The starting design was a minibinder of 88 residues, modelled with its first helix lying across a bacterial GntR family transcriptional regulator.

Target: MMQFADQRSIYLQIADHICDTILAGELSNGERIASVREMAAQIEVNPNTVQRSYSFLQEKGILDNKRGIGYFIADDAYQQVKSIKREQFIQEDVQSLFKNMELLGIEFSDLQSIYQRHQQQI

Starting binder: NKEKLKKELKQLKAEQKSDFREAKFVFSFKINIYENKLKRVPPNSPEAKAIKAKIKYLEKLKKETLKKVKERNKKEIKELEKKVKEAQ

Predicted starting complex, target first:
């Protein structure tokens, strides 16, 4: 009944995987993506759910539907996905980080030291 | 104790089902991406050969990963079922 904290809807999960694939460079701007029917068959999901995911990405400017031809990765999709993910990170993860830092007594200088250590391991 | 363990077993089964579904989904999605790319290149071209090799690699990795997940899940269930049985 109360599933808000645990799971995103399936159509958002599909959309997120498409975005991650674009960020990883495995789907390029302007590239054709599988039809709704083909994607639904391959990942074993209801076609209506895939359609909803594609429509969501089209609304966000990440996919284009070219009538009679198919769905394509938009010309600026990589930058759009990066911008969306950056905004989500700042508005959600960073805010959660600040709340936890307050609760745990972690100062900015502690975070700076942790970040510098991380930079050395990359 | 026995009722607590039965509840833990039920939760474990639900988590295992979700983990397996997610792993299968991710691989199927990636394979679909490369299968669609394969349709757009000449057959038997160097590009087609590279894509087929990538798909073959992903299919192998999917099989190995799902096998490991199944083996781990089976072992965890068997161990917890034993504890439930012994908690009389």
């Amino acid at each position: 009944m109360m599933q808000f904290a645990d799971q995103r809807s399936i159509y958002l999960q599909i959309a997120d995987h498409i975005c991650d694939t674009i960020l990883a460079g495995e789907l390029s701007n302007g590239e054709r993506i599988a039809s709704v029917r083909e994607m639904a068959a391959q990942i074993e999901v209801n076609p209506n759910t895939v359609q909803r995911s594609y429509s969501f990405l089209q609304e966000k400017g990440i996919l284009d539907n070219k009538r009679g031809i198919g769905y394509f990765i938009a010309d600026d999709a990589y930058q759009q996905v990066k911008s969306i993910k950056r905004e989500q990170f700042i508005q959600e993860d960073v805010q959660s980080l600040f709340k936890n830092m307050e609760l745990l007594g972690i100062e900015f200088s502690d975070l700076q030291s942790i970040y510098q250590r991380h930079q050395q391991q990359i | 104790n026995k009722e607590k363990l039965k509840k833990e077993l039920k939760q474990l089964k639900a988590e295992q089902k979700s983990d397996f579904r997610e792993a299968k989904f991710v691989f199927s999605f990636k394979i679909n991406i490369y299968e669609n790319k394969l349709k757009r290149v000449p057959p038997n071209s160097p590009e087609a050969k590279a894509i087929k090799a990538k798909i073959k690699y992903l299919e192998k990795l999917k099989k190995e990963t799902l096998k490991k997940v199944k083996e781990r899940n089976k072992k965890e269930i068997k161990e917890l079922e034993k504890k439930v049985k012994e908690a009389q």

The binder's Phe25, Phe29 and Ile33 covered a largely hydrophobic patch formed by the target's Ile14, His17, Ile18, Leu27, Met39 and Ile43. Around it, binder lysines paired with target glutamates.

All structures and binding outcomes here were computed rather than measured. Each trial altered the parent sequence, meaning the best design so far. Swapped residues always belonged to the binder, and their partners to the target.

Trial 1 combined Ser28 to Val, Glu35 to Lys and Lys39 to Ala. The serine had rested on Ile43, the glutamate had grazed Gln42, and the lysine had paired with Glu38. The predicted outcome was a large loss. No reliable pose emerged; removing a salt bridge may have contributed, but no swap was isolated.

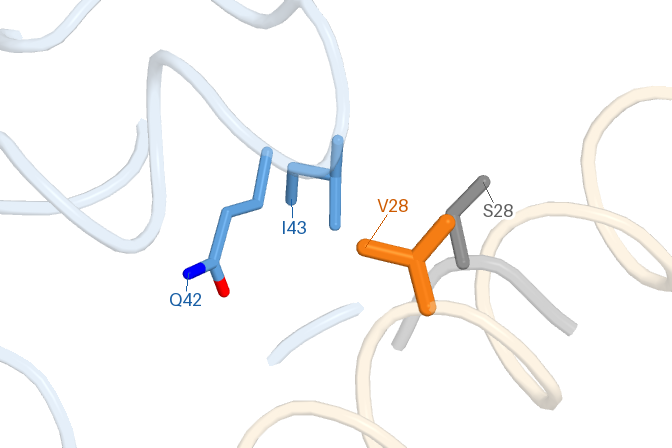
Ser28 to Val beside Gln42 and Ile43, with the old side chain gray, the new one orange and target residues blue. Only one of the repeated predictions is pictured each time, with dashes for its possible hydrogen bonds; a bond that most other predictions lack is treated as absent in the text.

Trial 2 changed Lys24 to Gln, Ile33 to Val and Lys39 to Arg. The lysines had formed salt bridges with Glu44 and Glu38, and the isoleucine had met Leu27. The binder was predicted to hold more loosely. Its placement became uncertain, perhaps through lost charge or reduced hydrophobic reach.

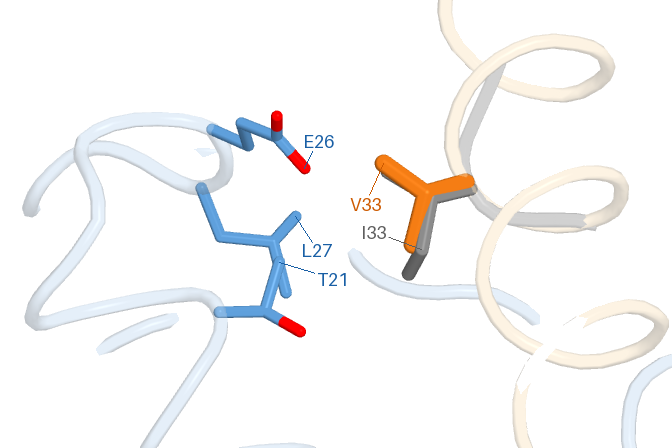
Ile33 to Val near the target's Thr21, Glu26 and Leu27.

Trial 3 tried Phe29 to Leu, Ile33 to Val and Asn36 to Phe. The first two had covered the hydrophobic patch, while Asn36 had hydrogen-bonded to the backbone of Arg32. Together they were a predicted setback, with no dependable pose. Smaller side chains may have underfilled the patch, and phenylalanine could not supply that bond.

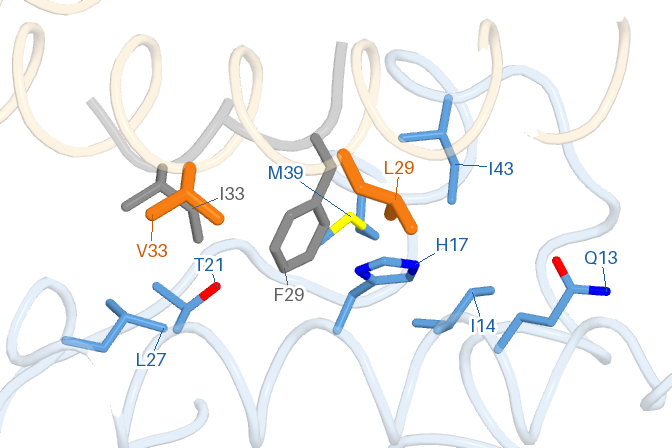
Phe29 to Leu and Ile33 to Val near the target's His17, Leu27 and Met39.

Trial 4 introduced Glu15 to Tyr, Ser18 to Asn and Glu22 to Leu, all at positions without steady contacts. The computed result was a gain, and this became the parent sequence. The pose shifted: Tyr15 met Phe4, Asn18 brushed Ile10, and Leu22 lay against Gln13. The binder's Gln11 and Leu12 also reached Phe4, and its Arg21 reached Val45, although some central contacts lapsed. Extending the nonpolar interface along the helix probably helped.

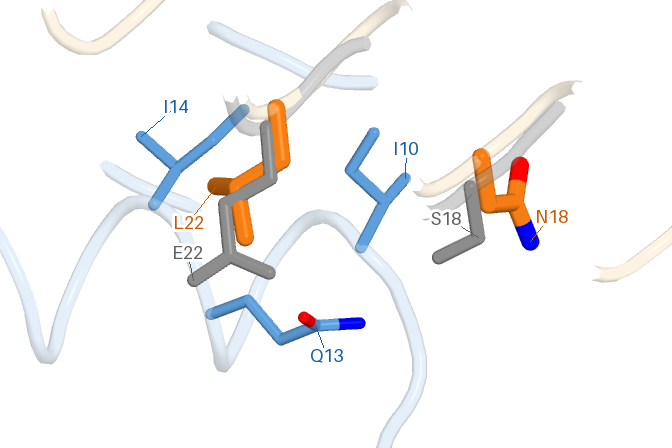
Glu22 to Leu and Ser18 to Asn near Ile10, Gln13 and Ile14, with the old binder overlaid on the new pose.

Trial 5 changed only Phe25 to Leu, where the ring had contacted Ile14, His17, Ile18, Met39 and Ile43. Modelled binding became much looser, and no convincing pose remained. Hydrophobicity alone was apparently insufficient; the site seemed to need the broad ring.

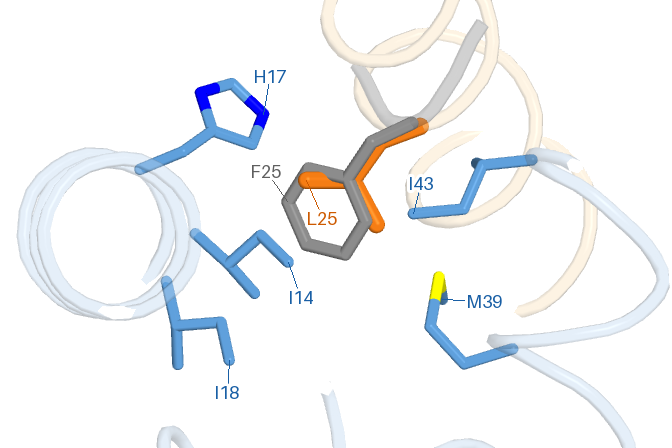
Phe25 to Leu among Ile14, His17, Ile18, Met39 and Ile43.

Trial 6 combined Tyr15 to Arg, Leu22 to Trp and Asn32 to Lys, whose old partners were Phe4, Gln13 and Ala34 respectively. This was a major predicted setback. In a shifted pose, Trp22 met Met2 and Gln13, and Lys32 met Glu38 and Gln42, but Arg15 found no steady partner. The binder's Gln11 and Leu12 also left Phe4, and uncovering that ring plausibly outweighed the new contacts.

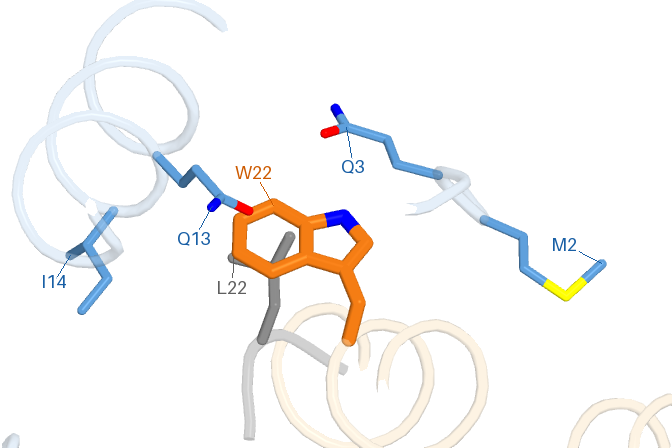
Leu22 to Trp near Met2, Gln3, Gln13 and Ile14.

Trial 7 tested Glu8 to Gln, Tyr15 to Phe and Lys30 to Arg. Glu8 had lacked a steady partner, Tyr15 had touched Phe4, and Lys30 had paired with Glu26. The prediction was a loss. Gln8 stayed free, the other replacements kept their partners, and contacts elsewhere came and went, leaving no clear explanation.

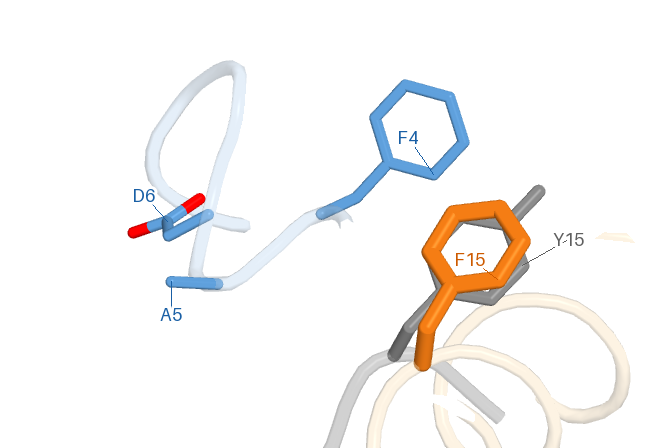
Tyr15 to Phe beside Phe4, Ala5 and Asp6.

Trial 8 brought Asn18 to Tyr, Phe25 to Asp and Ser28 to Phe. These positions had grazed Ile10, filled the central patch and touched Gln42, respectively. The variant was expected to bind far more loosely and could not be placed reliably. Putting a charge among hydrophobic residues at position 25 was the likeliest cause.

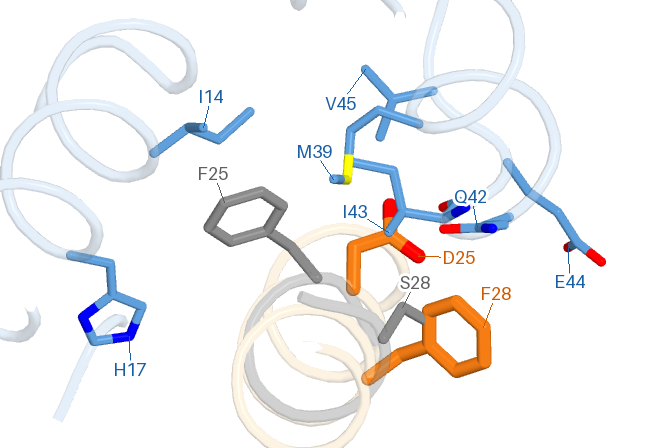
Phe25 to Asp and Ser28 to Phe near Ile14, His17, Met39, Gln42 and Ile43.

Trial 9 swapped Asn18 to Phe, at a position only lightly touching Ile10. It was a severe setback for predicted binding, with no trustworthy pose. So faint a contact did not explain the effect, though this edge may have suited a small polar residue.

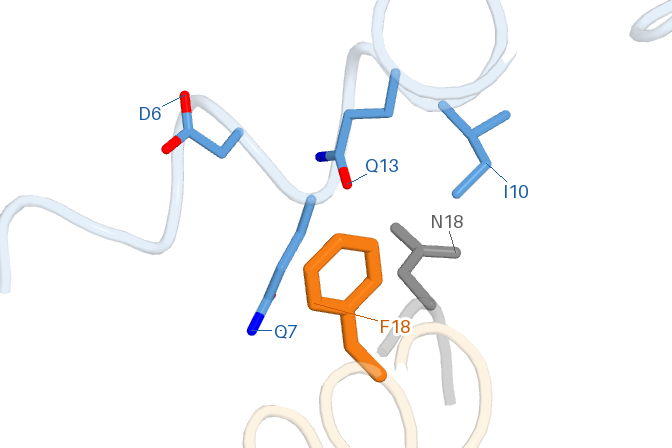
Asn18 to Phe near Asp6, Gln7, Ile10 and Gln13.

Trial 10 changed Val26 to Leu, where valine had leaned on His17. The computed outcome was a large loss. The model found no secure placement, and the old contact did not reveal why so conservative a swap mattered.

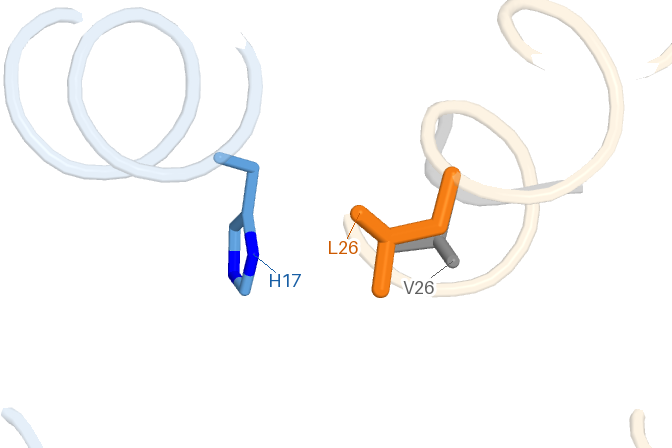
Val26 to Leu beside His17.

Trial 11 tried Lys37 to His, where lysine had formed a salt bridge with Glu31. The binder was predicted to bind about as before, and the parent sequence stayed. Histidine hydrogen-bonded to the same glutamate, suggesting that a full charge was unnecessary there.

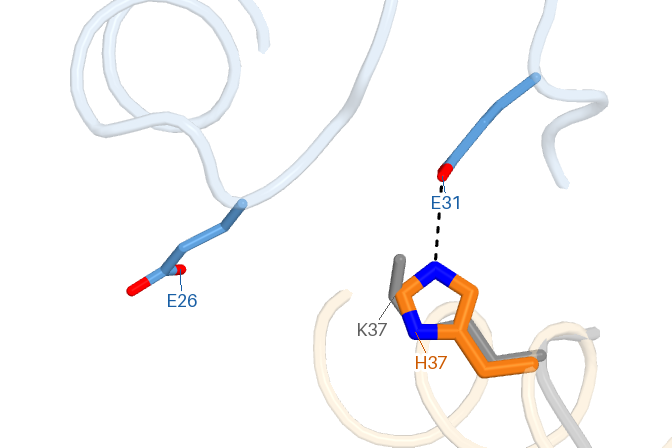
Lys37 to His near the target's Glu26 and Glu31.

Trial 12 changed Arg21 to His, where arginine had lain against Ile10 and Val45. This was a predicted improvement and became the parent sequence. Histidine kept Val45 and hydrogen-bonded to the backbone of Ile43. The binder's Leu22 gained Ile14, its Asn32 traded Ala34 for Gln42, and its Ser28 drew away from Gln42. The compact ring probably held a hydrogen-bond donor in better position than flexible arginine had.

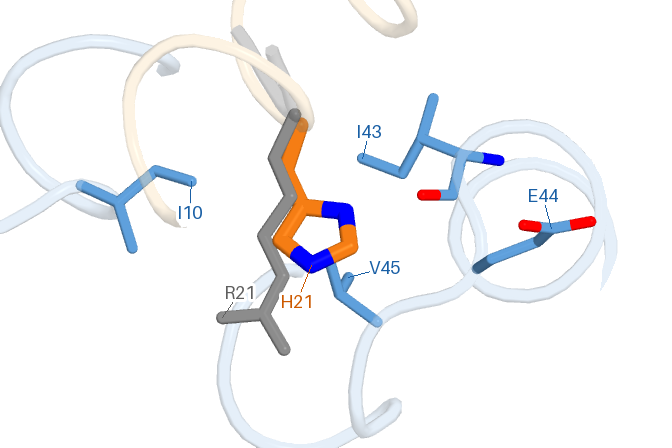
Arg21 to His near Ile10, Ile43, Glu44 and Val45.

Trial 13 swapped Ile33 to Trp, where isoleucine had sat against Leu27. The modelled result was a large loss, without a credible pose. Since valine had also featured in losing variants, this spot may have required a close fit to isoleucine's shape.

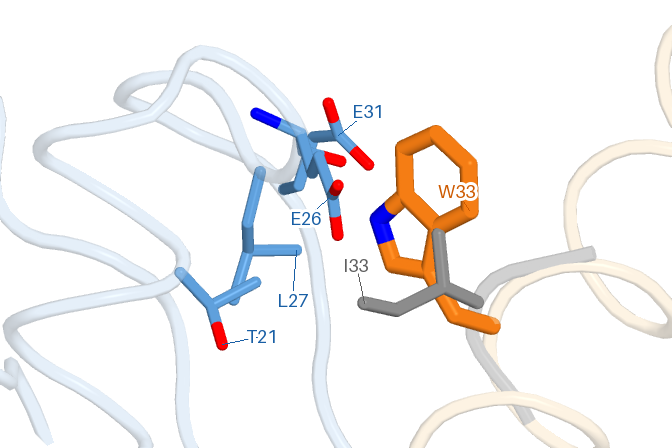
Ile33 to Trp, overlaid on the earlier pose, near the target's Thr21, Glu26, Leu27 and Glu31.

Trial 14 combined Leu12 to Ile, Asn18 to Tyr and Lys37 to Arg. The old residues had touched Phe4, Ile10 and, faintly, Glu26. Predicted binding was much looser. Yet Ile12 reached Met1, Tyr18 hydrogen-bonded to Gln13 and the backbones of Asp6, Ser9 and Ile10, and Arg37 paired with Glu31. Position 12 did leave Phe4, and the binder's Leu22 left Ile14, but the contacts did not readily explain so large a decline.

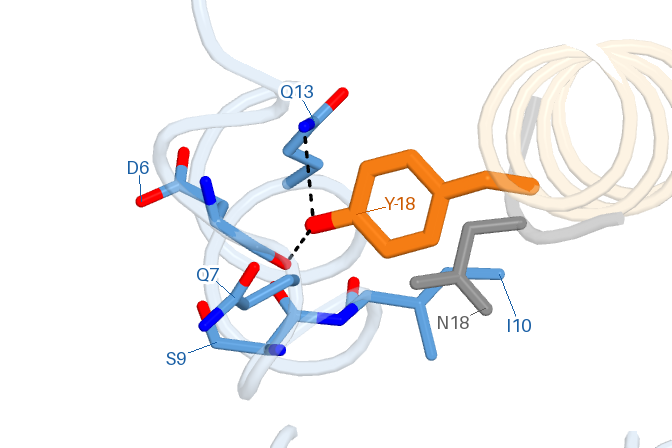
Asn18 to Tyr near Asp6, Ser9, Ile10 and Gln13.

Trial 15 introduced Asn18 to Thr, Val26 to Gln and Ile33 to Phe, whose old partners were Ile10, His17 and Leu27. The set was a major predicted setback, with no reliable pose. Each position had already proved sensitive alone, so any of these swaps could have been responsible.

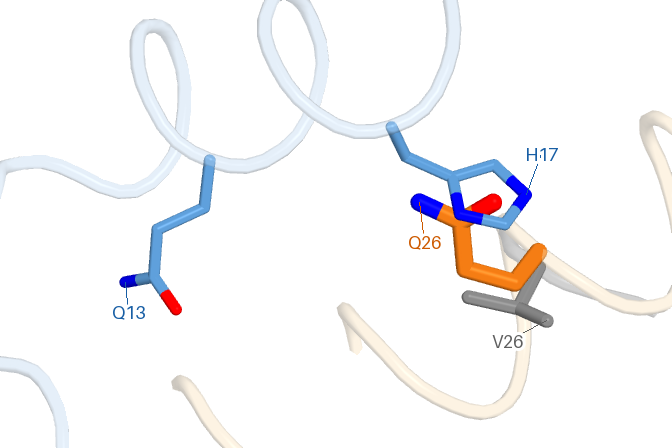
Val26 to Gln, overlaid on the earlier pose, near Gln13 and His17.

Trial 16 combined Val26 to Lys, Ser28 to Val and Phe29 to Trp. Val26 had touched His17, Ser28 had skimmed Met39, Gln42 and Ile43, and Phe29 had covered the target's Ile18, Thr21, Leu27, Ile33 and Met39. The predicted outcome was a gain, and the swaps were kept. Lys26 retained His17, while Val28 settled against the residues serine had skimmed. Trp29 kept the old partners, added His17 and hydrogen-bonded to Thr21. Fuller packing and the indole's donor probably helped, though no swap could be credited alone.

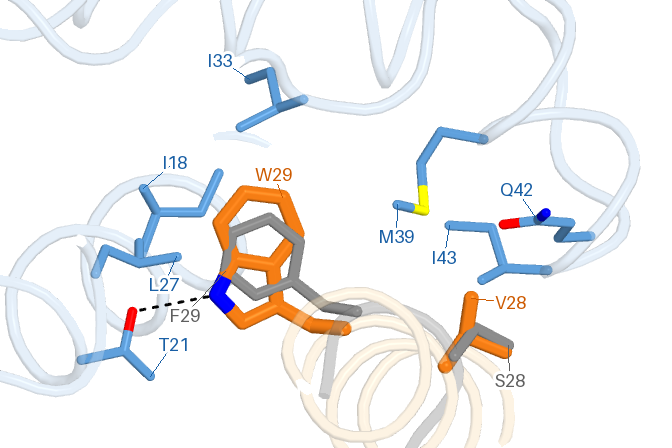
Phe29 to Trp and Ser28 to Val against the target's Ile18, Thr21, Leu27, Ile33, Met39, Gln42 and Ile43.

That design, carrying the swaps from trials 4, 12 and 16, was the best overall, with a confidently modelled interface and far better predicted binding than the start.

Final binder: NKEKLKKELKQLKAYQKNDFHLAKFKFVWKINIYENKLKRVPPNSPEAKAIKAKIKYLEKLKKETLKKVKERNKKEIKELEKKVKEAQ

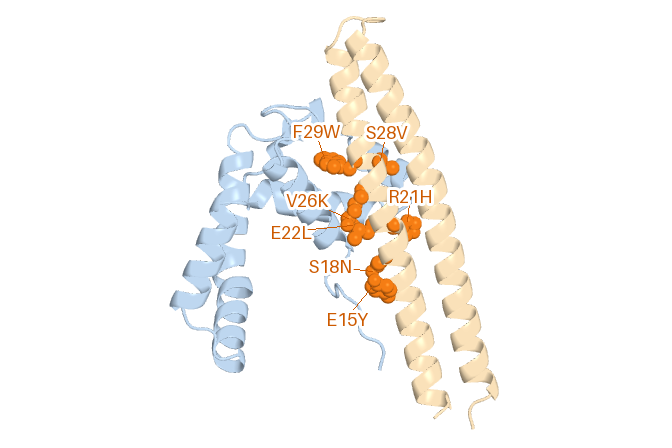
The final complex, with the target pale blue, the binder pale orange and changed side chains as orange spheres.

The predictions favored an aromatic core on the binder: Phe25 in the patch around the target's Ile14 and Ile43, and Trp29 bonding to the target's Thr21, flanked by aliphatic Val28 and Ile33. Along the helix, they favored Tyr15 on Phe4, small polar Asn18 by Ile10, Leu22 against Gln13 and Ile14, and His21 bonding to the backbone of Ile43. At the rim, the binder's Lys24, Lys30 and Arg40 complemented the target's Glu44, Glu26 and Glu31, while its Asn32 and Asn36 supplied hydrogen bonds.

The clearest things to avoid, each tested alone, were leucine at binder positions 25 or 26, phenylalanine at 18 and tryptophan at 33. Variants that put a charge at 25 or pulled away from the target's Phe4 were also disfavored, though those changes came with other swaps.